The target is an ACT domain-containing protein from Archaea.

Target sequence: MMEIVSVFIQNMPGRLSQIMRELERFAIHGFSISDAGDFGIVQLCVEEPRAAMERLKQHDLIAHLTPALGIGKGDMNTVIEAFEEAGINIDEAIYAAIIDGEPMAVLKVSDTEHALDVLESTGITYR

Starting binder sequence: MNFEEFLDVALELAKRNGWKFLSLQYNRKDDEVIAAVKTPDGEILFFKAKDVEELRKQMEAEQ

Predicted structure:
Amino acid sequence: MMEIVSVFIQNMPGRLSQIMRELERFAIHGFSISDAGDFGIVQLCVEEPRAAMERLKQHDLIAHLTPALGIGKGDMNTVIEAFEEAGINIDEAIYAAIIDGEPMAVLKVSDTEHALDVLESTGITYR
Amino acid sequence: MNFEEFLDVALELAKRNGWKFLSLQYNRKDDEVIAAVKTPDGEILFFKAKDVEELRKQMEAEQ
């Protein structure tokens, strides 16, 4: 499983560009943006997630690491459908990033243990 | 849904236009995809589409 950085921000317009600039020295592979009314949630797939989280905290942002599943091309549609059929809630947004030169879907799920059971029963490779 | 078809289009058009692929996101609330790319000038562009052909047309038109 992978670790991604989740960041809470109060004003979304322009904030993504600011975060991307502040993390320019980190390899940002991809991201998703969710609007929760009074604040936004940005989920970042980065090469060094703990160091990136610490830098955001140094700038008074609320950030934490969360586990996520990486699914390669060829299996993305199948995994998304399998999770929906099993009742596994995927976060509000599903996104794809380039990780080590390969396209991967990054999935944050409501029930990690259940999601792993489903993946193992299908034999689909995951990160 | 056809997430991988959207992804293939976004990757193809980003490469064709000389953009850096940043993200392809499916927004479940609005039932649409959002592609994000970075131009050589550092600008971030967003493309919203409800189907693959709409995404292709938008990204092709932005050249």

Every structure and binding effect described here is computed, not measured.

## Trial 1: Ser23

What does S23L do in the binder's first strand?

Prediction: It is expected to reduce affinity, so the starting design remains the current lead. Ser23 lies against target Phe31 and hydrogen-bonds to its backbone. With leucine, no reliable binding pose emerges, perhaps because the side chain is bulkier and lacks a hydroxyl.

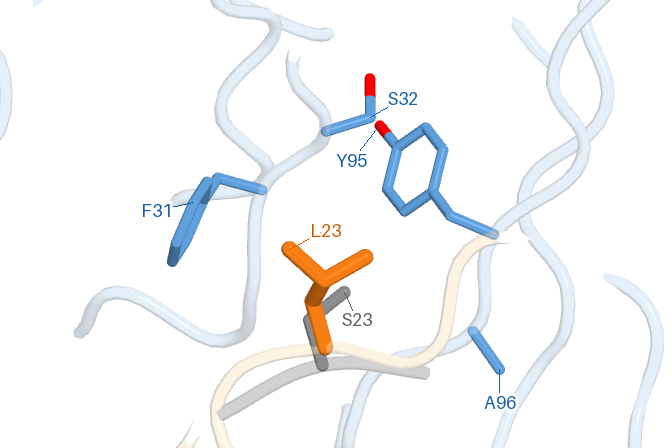
S23L near target Phe31 and Ala96, with the old side chain gray, the new one orange and target residues blue. Each close-up shows one of several predicted models, with close polar atoms joined by dashes; the discussion ignores those that don't recur across predictions.

## Trial 2: Tyr26

How does Y26W fare further along that strand?

Prediction: It is predicted to bind better and becomes the current lead. Like tyrosine, tryptophan rests against target Ile94 and pairs with its backbone. Binder Arg28 gains contacts with target Asp91, Glu92 and Ile94, while the first helix loses some with Asn77 and Ile80. The broader ring may suit this hydrophobic patch.

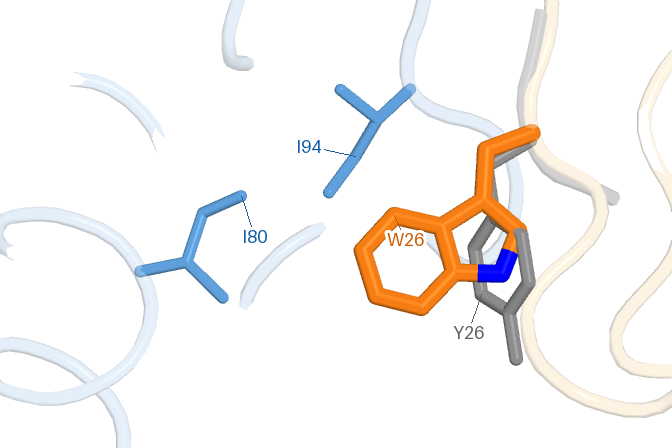
Y26W beside target Ile80 and Ile94.

## Trial 3: Gln25

What follows from Q25H, also in the first strand?

Prediction: It is expected to reduce affinity sharply and is dropped. Histidine preserves glutamine's packing against target Ser32 and Ala93 and its hydrogen bond to the Ile33 backbone, so local contacts do not explain the result. A rigid ring may fit awkwardly, since binder Arg28 loses hydrogen bonds to target Asp91 and Glu92.

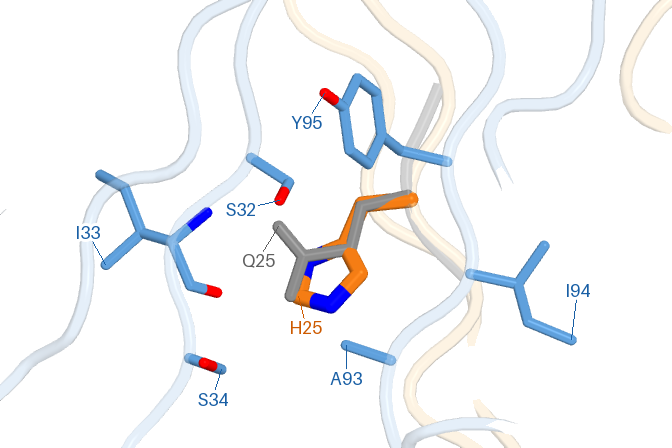
Q25H among target Ser32, Ile33 and Ala93.

## Trial 4: Ser23 and Asn27

What happens with S23T/N27K, both in the first strand?

Prediction: The pair is predicted to strengthen binding, and both changes enter the current lead. Thr23 keeps serine's contacts with target Phe31, and adds packing against Gly30 and a hydrogen bond to the Ala96 backbone. Asn27 only grazes target Glu92 and Ala93, and Lys27 finds no lasting partner here. Threonine looks the likelier contributor, but this trial cannot separate them.

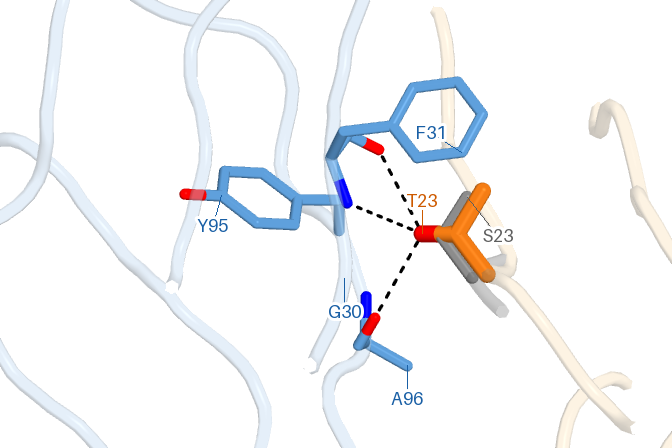
S23T with target Gly30, Phe31 and Ala96.

## Trial 5: Leu24

How does L24W affect the middle of the first strand?

Prediction: It is predicted to bind much worse and is set aside. Leu24 pairs with target Ala96 through its backbone. Tryptophan keeps that bond and also presses against target Met76, Ile94, Tyr95 and Ala96, but binder Phe3 loses Tyr95 and Ala96. The large ring seems to compete for space that Phe3 already fills.

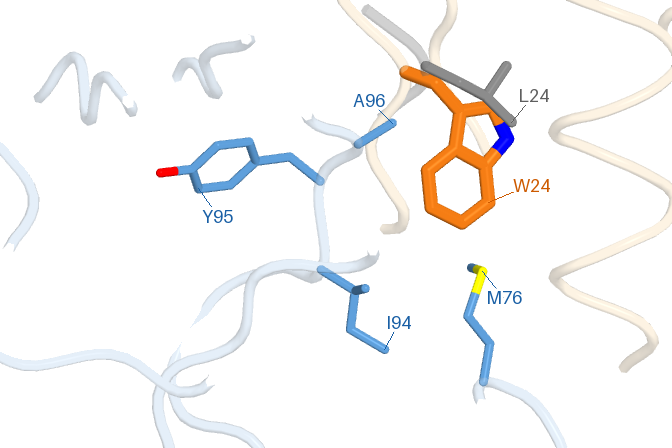
L24W against target Met76, Ile94, Tyr95 and Ala96.

## Trial 6: Gln25

What if Q25G removes this side chain?

Prediction: The change is predicted to be severely damaging, and glutamine stays. No dependable pose is found. Glycine cannot reproduce glutamine's contacts with target Ser32, Ile33 and Ala93, and its flexibility may loosen the strand.

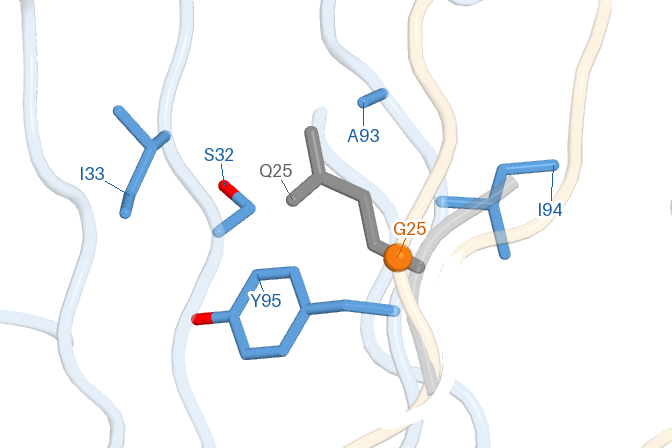
Q25G laid onto the earlier design's pose, near target Ser32, Ile33 and Ala93.

## Trial 7: Asn2

What does N2L do just before the first helix?

Prediction: It is predicted to be tolerated without improving on the current lead, and is not kept. Binder Asn2 hydrogen-bonds to target Asn77, which leucine merely brushes. That bond appears dispensable.

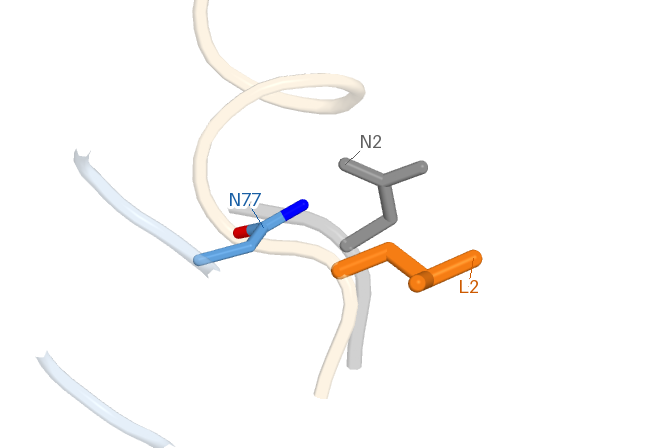
N2L next to target Asn77.

## Trial 8: Leu24

How does the first strand respond to L24D?

Prediction: This is predicted to weaken binding greatly and is discarded. The complex no longer has a credible pose. Leu24's link to target Ala96 is through the backbone, but aspartate forms strands poorly and would probably put a charge in hydrophobic surroundings.

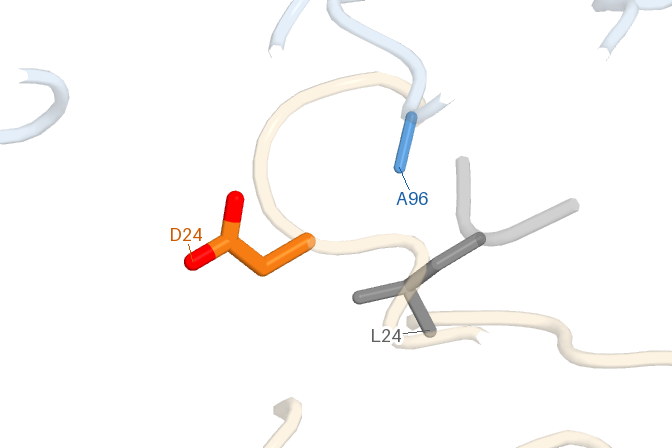
L24D laid onto the earlier design's pose, beside target Ala96.

## Trial 9: Phe3 and Leu22

What comes of F3M/L22M, in the first helix and first strand?

Prediction: The pair is expected to reduce affinity, and neither change is kept. Binder Phe3 nestles among target Met76, Ile94, Tyr95 and Ala96, whereas Met3 retains only Ile94. Met22 touches target Phe31 just as leucine does. Losing the ring is the likelier cause, though neither change is tested alone.

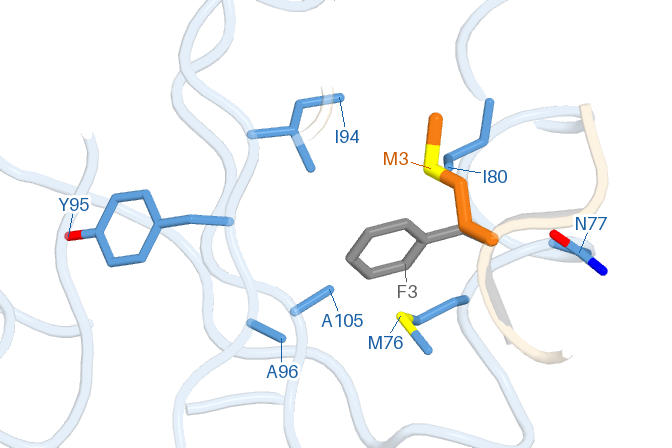
F3M near target Met76, Ile94, Tyr95 and Ala96.

## Trial 10: Glu4 and Asp8

What is the effect of E4D/D8M in the first helix?

Prediction: This variant is predicted to bind worse, leaving the current lead in place. The shorter Asp4 retains glutamate's contacts with target Gly74 and Met76 but no longer reaches Lys73. Met8 gives up aspartate's salt bridge to Lys73 and gains no steady contact. Losing hold of that lysine may explain the decline, though either change could be responsible.

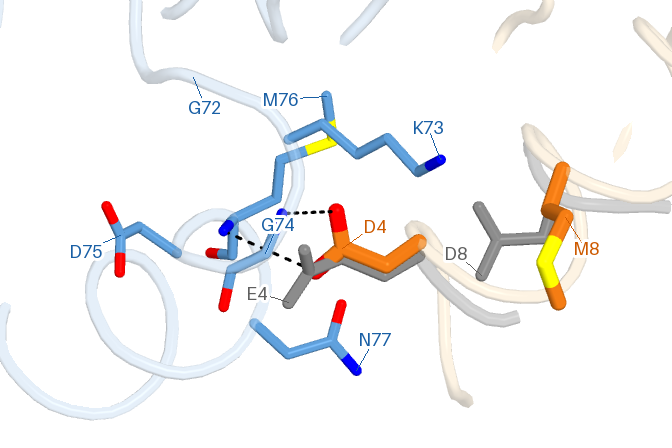
E4D/D8M beside target Lys73, Gly74 and Met76.

## Trial 11: Gln25

Where does Q25M leave the design?

Prediction: It is expected to enhance affinity and joins the current lead. Methionine packs against target Ser32 and Ile33, giving up glutamine's Ala93 contact and hydrogen bond to Ile33. Binder Phe3 also reaches target Ala105. Taken with histidine and glycine, this suggests that a long, flexible side chain matters more here than hydrogen bonding.

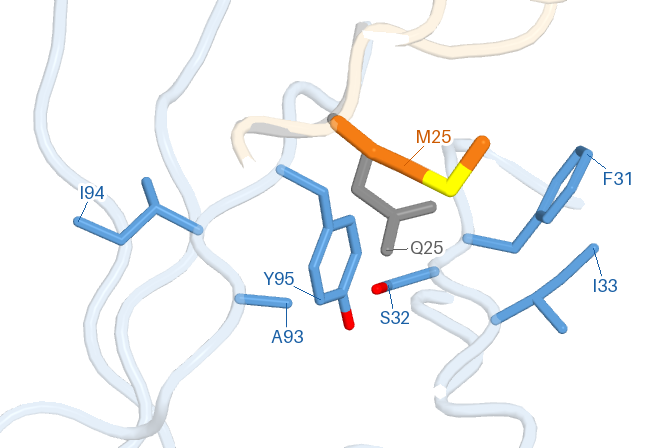
Q25M among target Ser32, Ile33 and Ala93.

## Trial 12: Ala36

What does A36N do in the second strand?

Prediction: It is predicted to be highly damaging, so alanine stays. Binder Ala36 only skims target Phe31, and asparagine yields no trustworthy pose. A larger, polar group may crowd that ring or disturb the binder's own sheet.

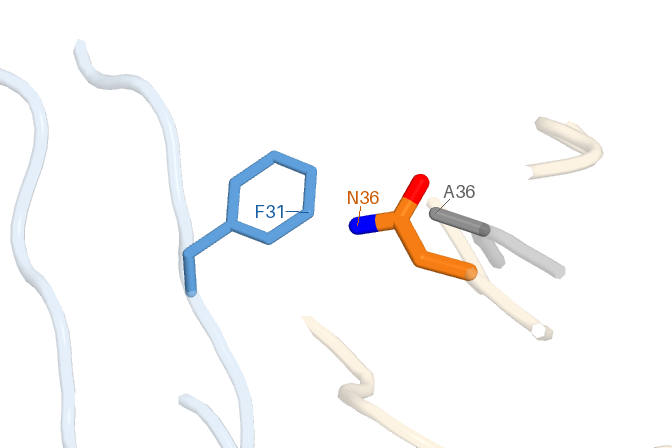
A36N near target Phe31.

## Trial 13: Phe6

How does F6A play out in the first helix?

Prediction: It is predicted to be advantageous and is carried into the current lead. Neither phenylalanine nor alanine makes steady contact with the target, so the contacts offer no explanation. Alanine may stabilize the helix or alter how it settles against the binder's sheet.

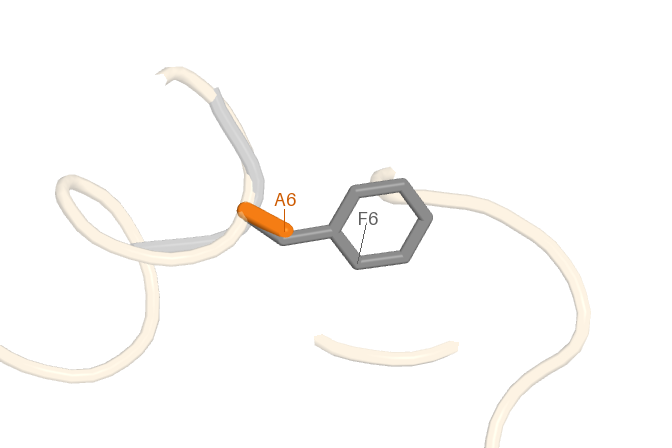
F6A, with no target residue close enough to be drawn.

## Trial 14: Glu4

What results from E4L in the same helix?

Prediction: Affinity is expected to stay about level, and glutamate is retained. Leucine still lies against target Lys73 and Met76 but cannot hydrogen-bond to the Gly74 backbone. The helix loses a few other contacts while the binder's sheet gains some with target Phe31 and Leu16. A negative charge seems optional at this position.

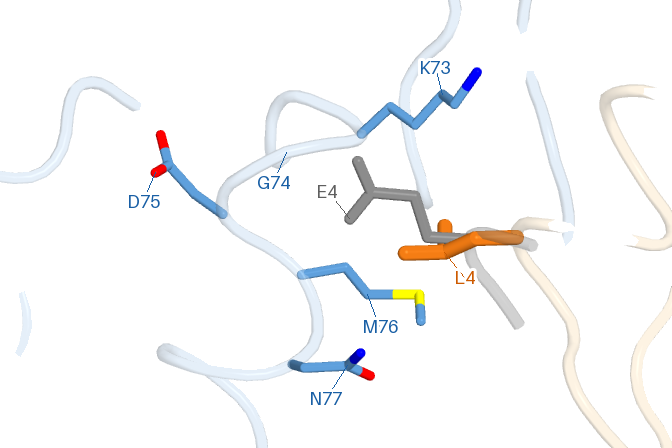
E4L beside target Lys73, Gly74 and Met76.

## Trial 15: Thr23

What happens when T23S restores the original residue?

Prediction: The reversal is predicted to weaken binding substantially, so threonine stays. Serine holds on to target Phe31 but loses the Gly30 packing and the hydrogen bond to Ala96. This isolates threonine's contribution in the current lead: its methyl group plausibly fills a small gap and orients the hydroxyl, where leucine would be too large.

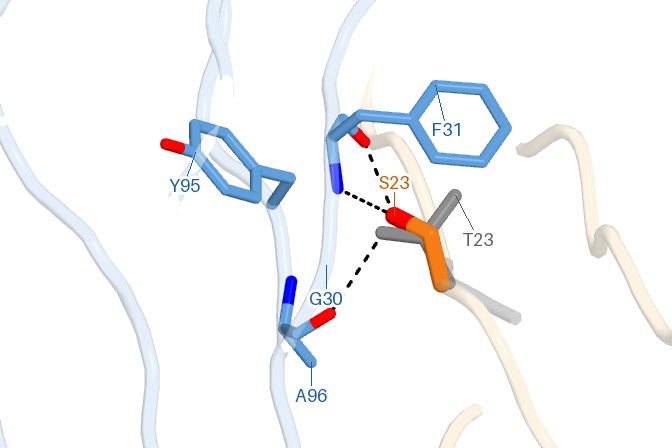
T23S with target Gly30, Phe31 and Ala96.

## Trial 16: Lys27

How does K27M fare late in the first strand?

Prediction: It is predicted to leave binding essentially unchanged and is not adopted. In the current lead, Lys27 hydrogen-bonds to the backbone of target Ile33. Methionine leans on target Ala93 instead, and binder Lys29 loses its packing against Glu92. These differences seem to balance out.

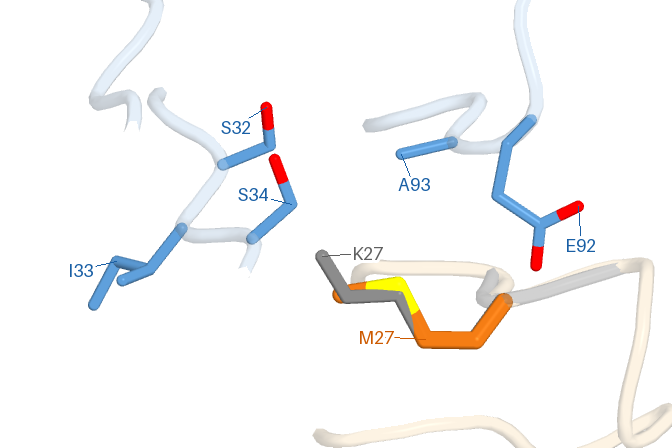
K27M near target Ile33, Glu92 and Ala93.

## Trial 17: Leu7

What does L7A do in the first helix?

Prediction: It is predicted to bind far worse and is rejected. Binder Leu7 sits against target Met76 and Ala96. With alanine the pose shifts: position 7 meets target Tyr95 instead, Phe3 loses Ala96, and Glu4 loses its bond to Gly74. Leucine's bulk probably holds the helix in place.

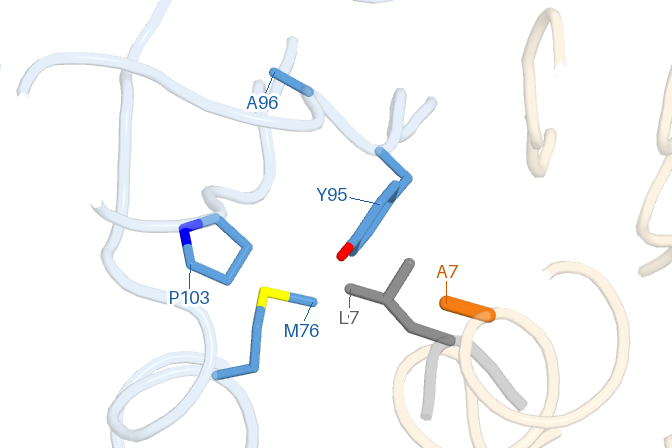
L7A near target Met76, Tyr95 and Ala96.

## What the target wants

The best design overall carries F6A/S23T/Q25M/Y26W/N27K. It has a confidently modelled interface and is predicted to bind far better than the starting design.

Final binder sequence: MNFEEALDVALELAKRNGWKFLTLMWKRKDDEVIAAVKTPDGEILFFKAKDVEELRKQMEAEQ

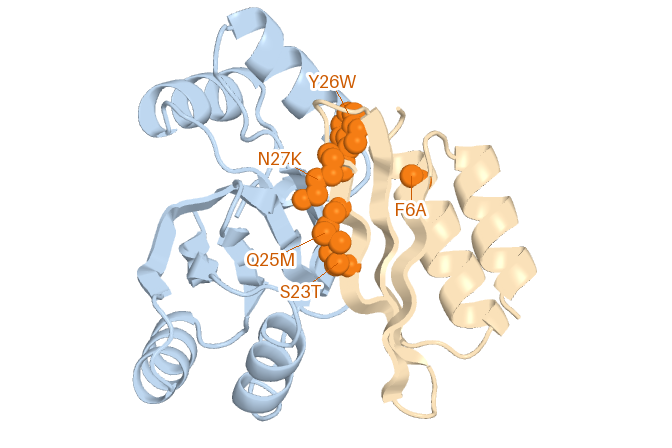
The final complex, with the target pale blue, the binder pale orange and side chains that differ from the start as orange spheres.

The predictions favor a binder strand that pairs with the target's backbone, Leu24 with Ala96 and Trp26 with Ile94. Along it, they prefer small, hydroxyl-bearing threonine at 23, medium-sized hydrophobic leucine at 24, flexible methionine at 25 and a broad aromatic ring at 26. In the following loop, binder Arg28 forms a salt bridge with target Glu84 and hydrogen-bonds to the backbone from Ile90 to Glu92, though it is never varied.

In the helix, the predictions favor hydrophobic Phe3 and Leu7 against target Met76 and Ala96, and alanine at 6. Binder Asp8 opposite target Lys73 also looks useful, although it and Phe3 are only tested in paired changes. Binder positions 2, 4 and 27 each tolerate a hydrophobic replacement.

The computed results argue against leucine or serine at 23, a large ring or negative charge at 24, histidine or glycine at 25, shrinking Leu7, and asparagine in place of Ala36.